Researcher: The target is a DinB family protein from Flavobacteriaceae, possibly a single domain: MLKQATNQNLEYLEDILNQLNDDQFSRSLEILSKSTIGMHVRHILEFYTCLINAVKRNDVVDYDSRVRDTSLESSTLNCLNTIQNISEFLDGVNEDIDMKLRVNYALASNKEGDETITINTSLHRELQYNIEHAVHHLAIIKIGIRSLEDSFNLDENFGVAASTIRNKNACAQ

The starting minibinder is: MSPREIFEEVYENRGGMSLAEIFLELFVDYGVDFHDVLELAEELSDNREDFKEVIEVLQDYILR

How does it sit?

Modeller: All structures and binding effects here are computed, and none has been measured. From the binder's third helix, Phe34 and Leu38 cover the target's Ala139 and Ile140. Along its fourth helix, Lys52, Ile55, Glu56 and Gln59 follow the target loop from Glu30 to Ser33, while Ile62 and Leu63 meet a cluster of target histidines. At the edge, binder Asp33 hydrogen-bonds to target Thr164.

Researcher: What does the swap Phe34Arg do to the binder?

Modeller: It brings a large predicted loss. Phenylalanine lies against the target's His136, Ala139 and Ile140, whereas the arginine variant cannot be placed reliably. Burying a charge on this mostly nonpolar patch is probably costly.

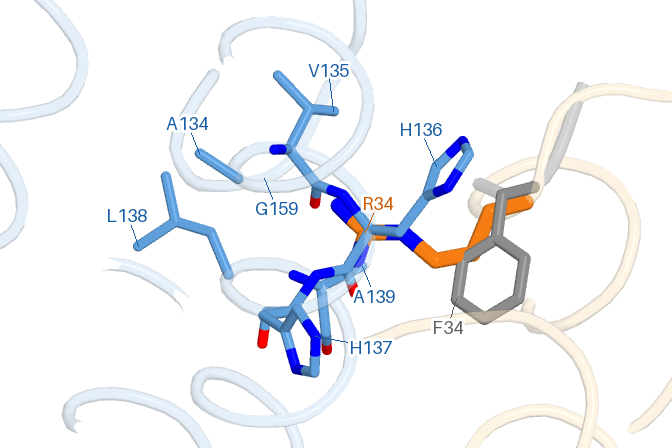
Phe34Arg is overlaid on the parent's pose near target His136 and Ala139, with the old side chain gray, the new one orange and target residues blue. Only one of the repeated predictions is pictured each time, with dashes for its possible hydrogen bonds; a bond that most other predictions lack is treated as absent in the text.

Researcher: And Phe34Tyr?

Modeller: The prediction hardly moves. Tyrosine keeps the ring and the same partners, so the added hydroxyl seems tolerated. The parent, our best design so far, stays.

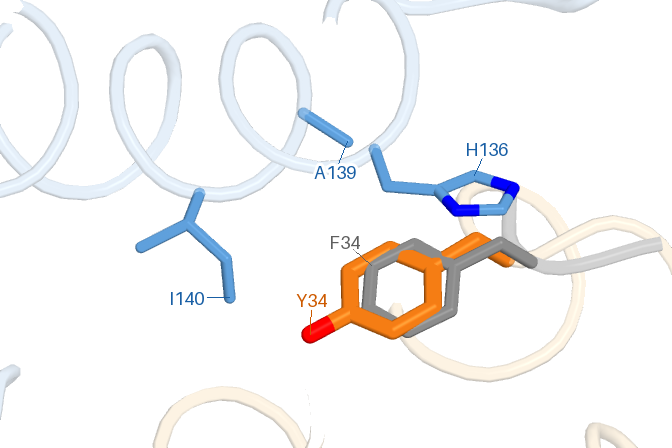
Phe34Tyr is shown with target His136, Ala139 and Ile140.

Researcher: What about Arg64Leu, at the binder's tip?

Modeller: It underperforms in silico. Either side chain only grazes the target's His43 and Phe47, so contacts explain little. An exposed end may simply suit a polar residue better.

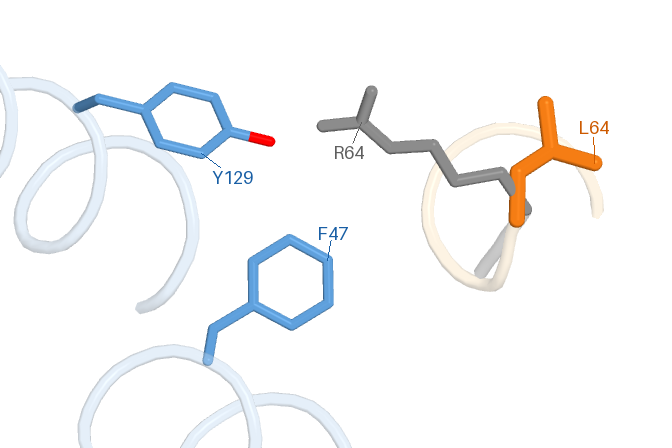
Arg64Leu appears near target Phe47 and Tyr129.

Researcher: How does Leu38Ile fare?

Modeller: It comes out level in silico and is not kept. Branching closer to the backbone, isoleucine still touches the target's Ala139 and Ile143 but misses Ile140, apparently at little cost.

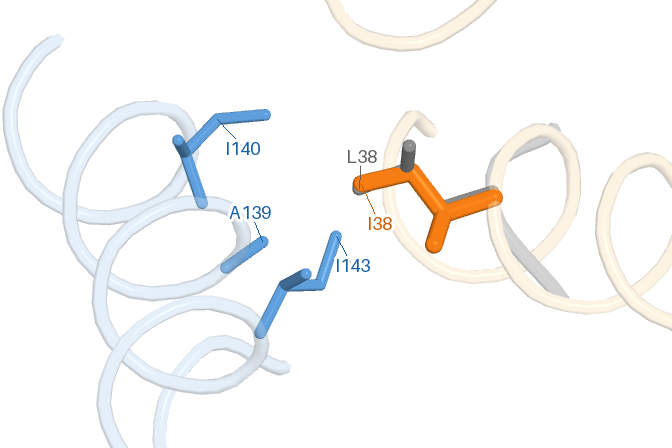
Leu38Ile is drawn with target Ala139, Ile140 and Ile143.

Researcher: And Glu56Trp?

Modeller: That is a predicted loss. Like glutamate, tryptophan rests against the target's Ser33 alone. A small polar neighbour probably leaves much of the big ring uncovered.

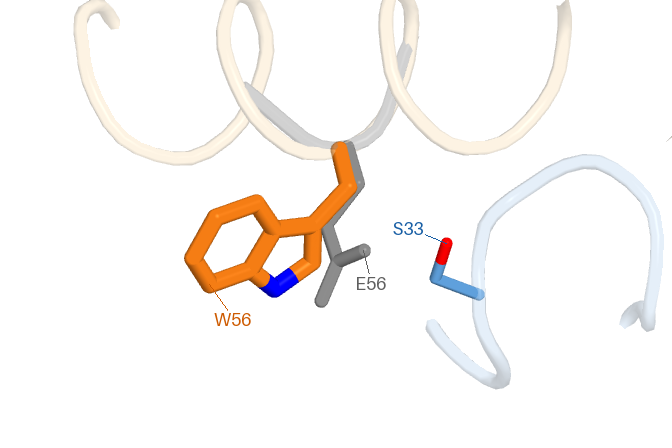
Glu56Trp sits beside target Ser33.

Researcher: What happens with Leu63Phe?

Modeller: It outperforms in silico and becomes the parent. Phenylalanine preserves leucine's contacts with the target's His40, His43 and His137, including the hydrogen bond from the binder backbone to His43, and also reaches Met39. A broad, flat ring plausibly fills this histidine-lined site better.

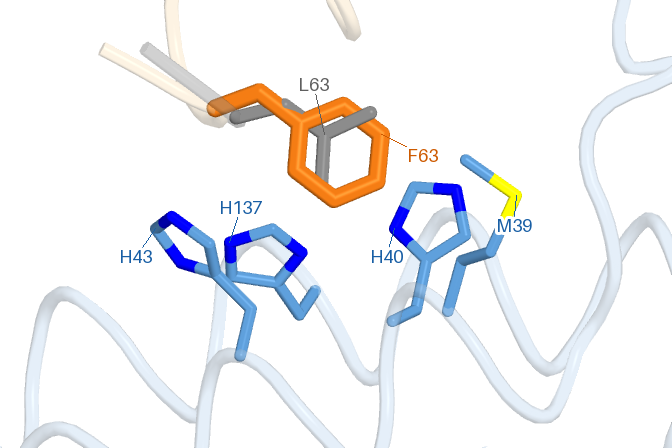
Leu63Phe is shown among target Met39, His40, His43 and His137.

Researcher: And Ile55Phe?

Modeller: The predicted loss is large. Isoleucine nestles among the target's Ile31, Leu32 and Ile143; phenylalanine keeps Leu32 but trades the others for Ile140. Binder residues Phe34, Leu38 and Lys52 lose contacts too, suggesting that the ring crowds its surroundings.

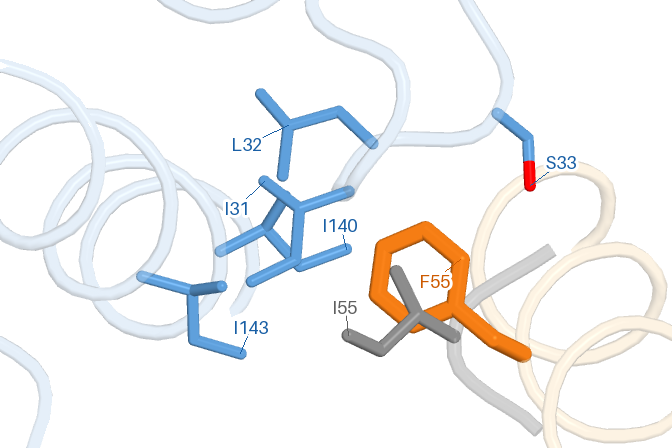
Ile55Phe appears with target Ile31, Leu32, Ile140 and Ile143.

Researcher: What about Ile62Met + Phe63Leu?

Modeller: The pair underperforms badly in silico. Met62 adds the target's Ile140 to its packing, but its backbone bonds to His43 instead of His137. Leu63 gives up Met39 and its own bond to His43. Removing the ring probably contributes, though methionine's share is unknown.

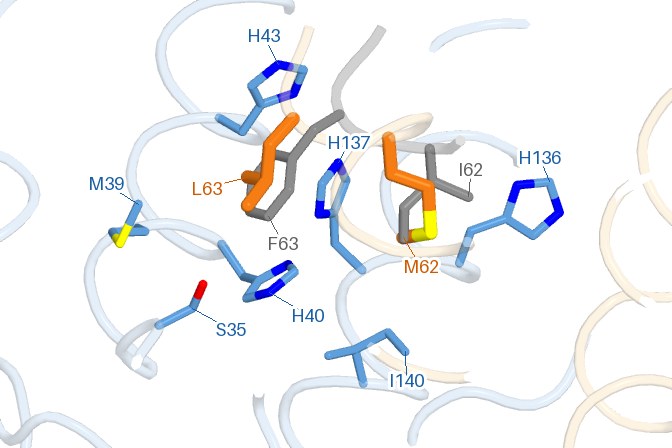
Ile62Met + Phe63Leu is drawn with target Met39, His40, His43, His136 and His137.

Researcher: How about Asp36Glu + Glu56Lys?

Modeller: Together they give a predicted gain, and both carry forward. Glu36 brushes the target's Thr164 as aspartate did, Lys56 still meets Ser33, and binder His35 now touches Thr164. Positive charge might suit the loop bearing the target's Glu30, but neither swap can claim the credit alone.

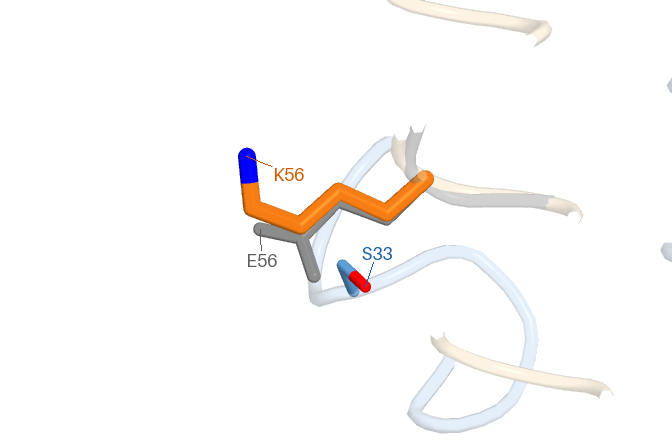
Glu56Lys is shown beside target Ser33.

Researcher: And His35Phe + Phe63Tyr?

Modeller: A large predicted loss follows. Phe35 keeps the target's Val160 but leaves Thr164, and Tyr63 no longer packs against His40. Either removing a polar ring at the edge or adding a hydroxyl among the histidines could be responsible.

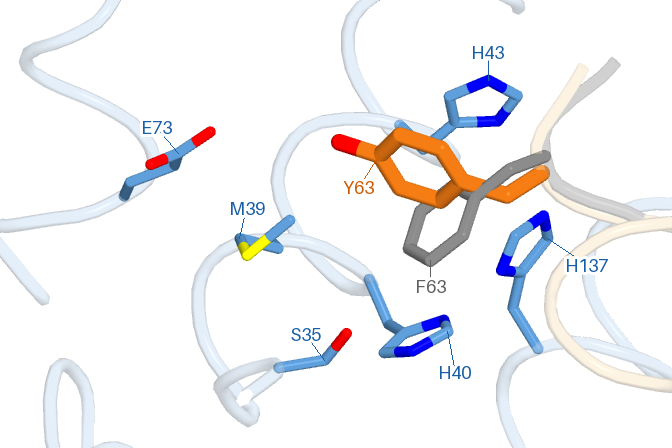
Phe63Tyr appears with target Met39, His40, His43 and His137.

Researcher: What does Phe27Pro + Asp33Pro do?

Modeller: This variant underperforms in silico. Position 27 loses the target's His136, and position 33 exchanges its hydrogen bond to Thr164 for contact with Ala161. Proline may also distort the binder's second helix, but the effects cannot be separated.

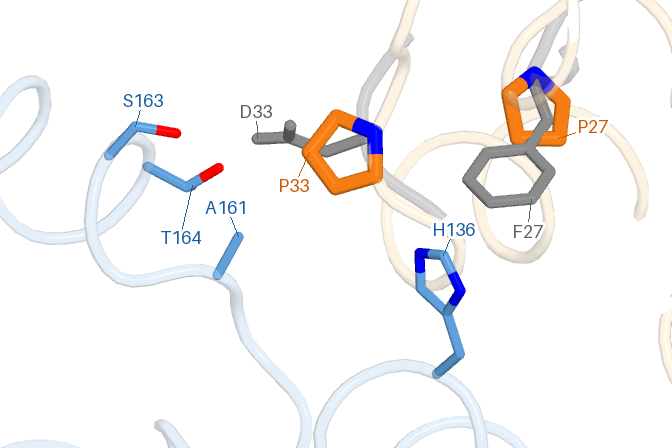
Phe27Pro + Asp33Pro is drawn with target His136, Ala161 and Thr164.

Researcher: And Lys56Glu + Phe63Leu?

Modeller: Restoring those starting residues causes a large predicted loss. Both positions keep their target partners, even Met39, so the contacts do not explain it. The result fits the earlier preference for phenylalanine, although the charge reversal may matter too.

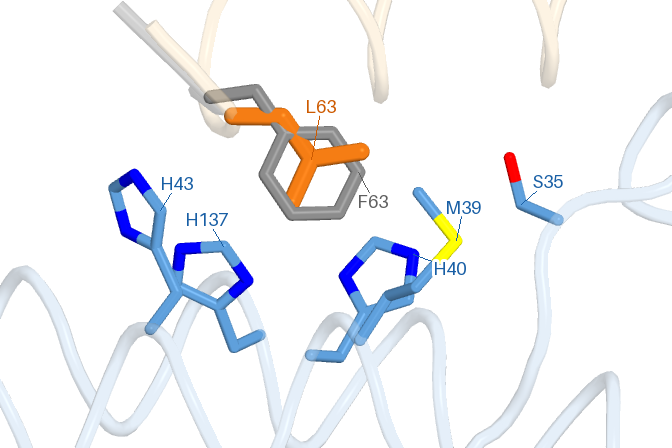
Phe63Leu is shown among target Met39, His40, His43 and His137.

Researcher: How does Phe34Met fare?

Modeller: It yields a predicted gain and is the new parent. Methionine covers the same target residues, His136, Ala139 and Ile140, and binder Asp33 gains a hydrogen bond to the backbone of target Ala161, though Ile62 loses its bond to target His137. A flexible nonpolar chain may settle here more easily than a rigid ring.

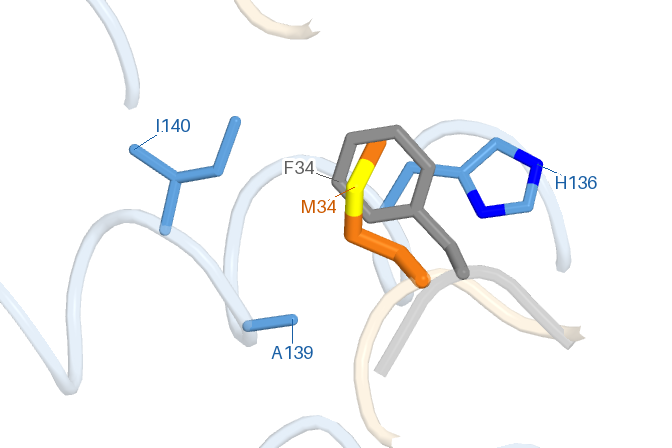
Phe34Met lies against target His136, Ala139 and Ile140.

Researcher: What about Met34Trp + Gln59Asn?

Modeller: In silico it underperforms by a wide margin. Trp34 bonds to the backbone of the target's His136 but loses Ala139 and Ile140. The shorter Asn59 holds the target's Leu32 backbone and Ser35 but no longer reaches His40. Excess bulk, insufficient reach or both could be to blame.

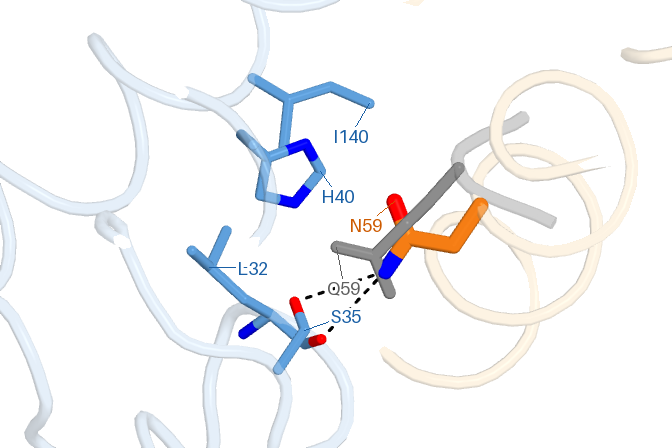
Gln59Asn appears with target Leu32, Ser35 and His40.

Researcher: And Asp46Lys?

Modeller: No real change is predicted, and the parent stands. Neither residue makes lasting contact with the target from this binder loop, which may be why reversing the charge matters little.

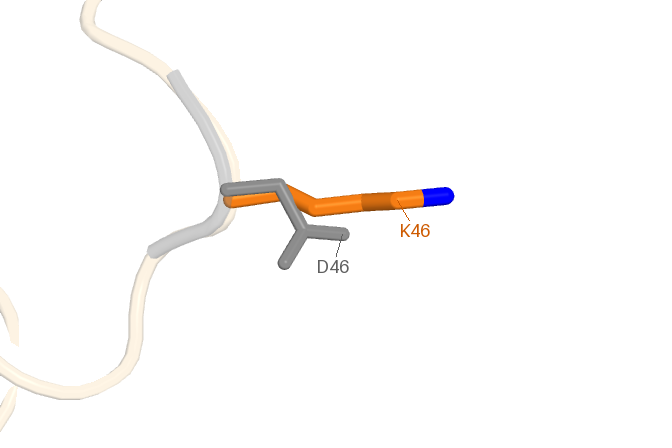
Asp46Lys is shown with no target residue near enough to draw.

Researcher: What happens with Lys52Asp?

Modeller: There is a predicted loss. Lysine lies along the target's Glu30 and Ile31 and forms a salt bridge with Glu30. Aspartate scarcely reaches them, and its negative charge probably suits that glutamate poorly.

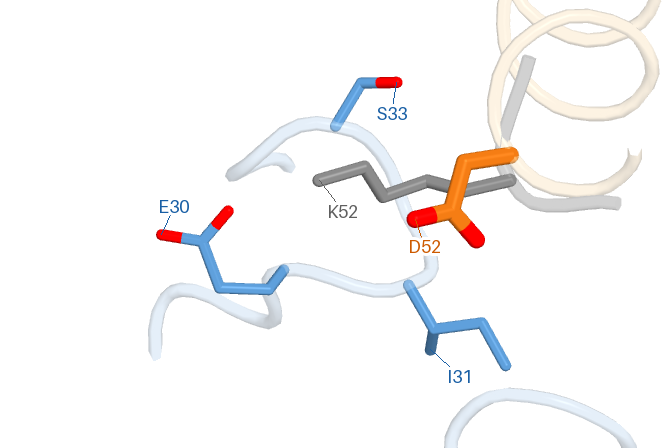
Lys52Asp is drawn with target Glu30, Ile31 and Ser33.

Researcher: And Lys56Arg?

Modeller: The two tie, more or less, in silico, so lysine stays. Both are long and positive, and both rest against the target's Ser33.

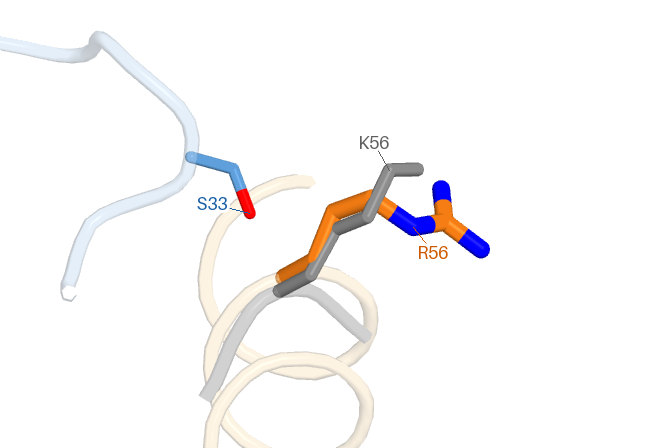
Lys56Arg sits beside target Ser33.

Researcher: Which design comes out best overall?

Modeller: The one carrying Phe34Met + Asp36Glu + Glu56Lys + Leu63Phe, with a large predicted gain over the start and a confidently modelled interface: MSPREIFEEVYENRGGMSLAEIFLELFVDYGVDMHEVLELAEELSDNREDFKEVIKVLQDYIFR

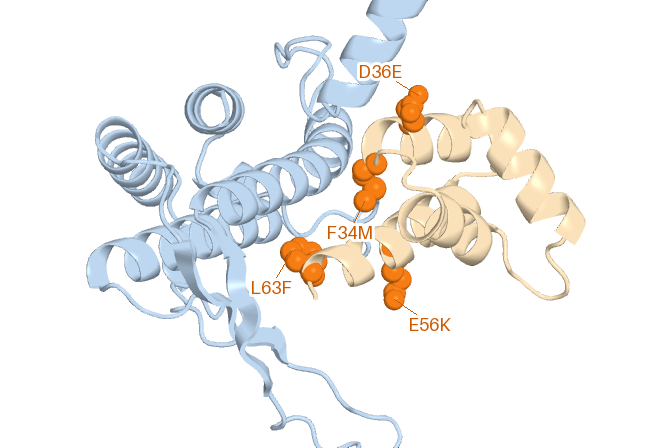
The final complex shows the target in pale blue and the binder in pale orange, with side chains that differ from the start as orange spheres.

Researcher: So what does this target want from a binder?

Modeller: The predictions favor well-fitted nonpolar side chains at the centre. Against the target's His136, Ala139 and Ile140, binder position 34 does best with methionine and accepts phenylalanine or tyrosine. Position 38 takes leucine or isoleucine, and position 55 prefers isoleucine to phenylalanine. At 63, phenylalanine beats leucine among the target's Met39 and histidines.

Around that core, they favor Lys52 opposite the target's Glu30, and lysine or arginine at 56, though lysine's gain comes paired with Glu36. The best design also retains Phe27, His35 and Ile62, plus hydrogen bonds from Asp33 and Gln59, but these change only in pairs, so their individual worth is uncertain.

The predictions argue against arginine at 34, aspartate at 52, a bulky ring at 55 or 56, and leucine at the binder's tip.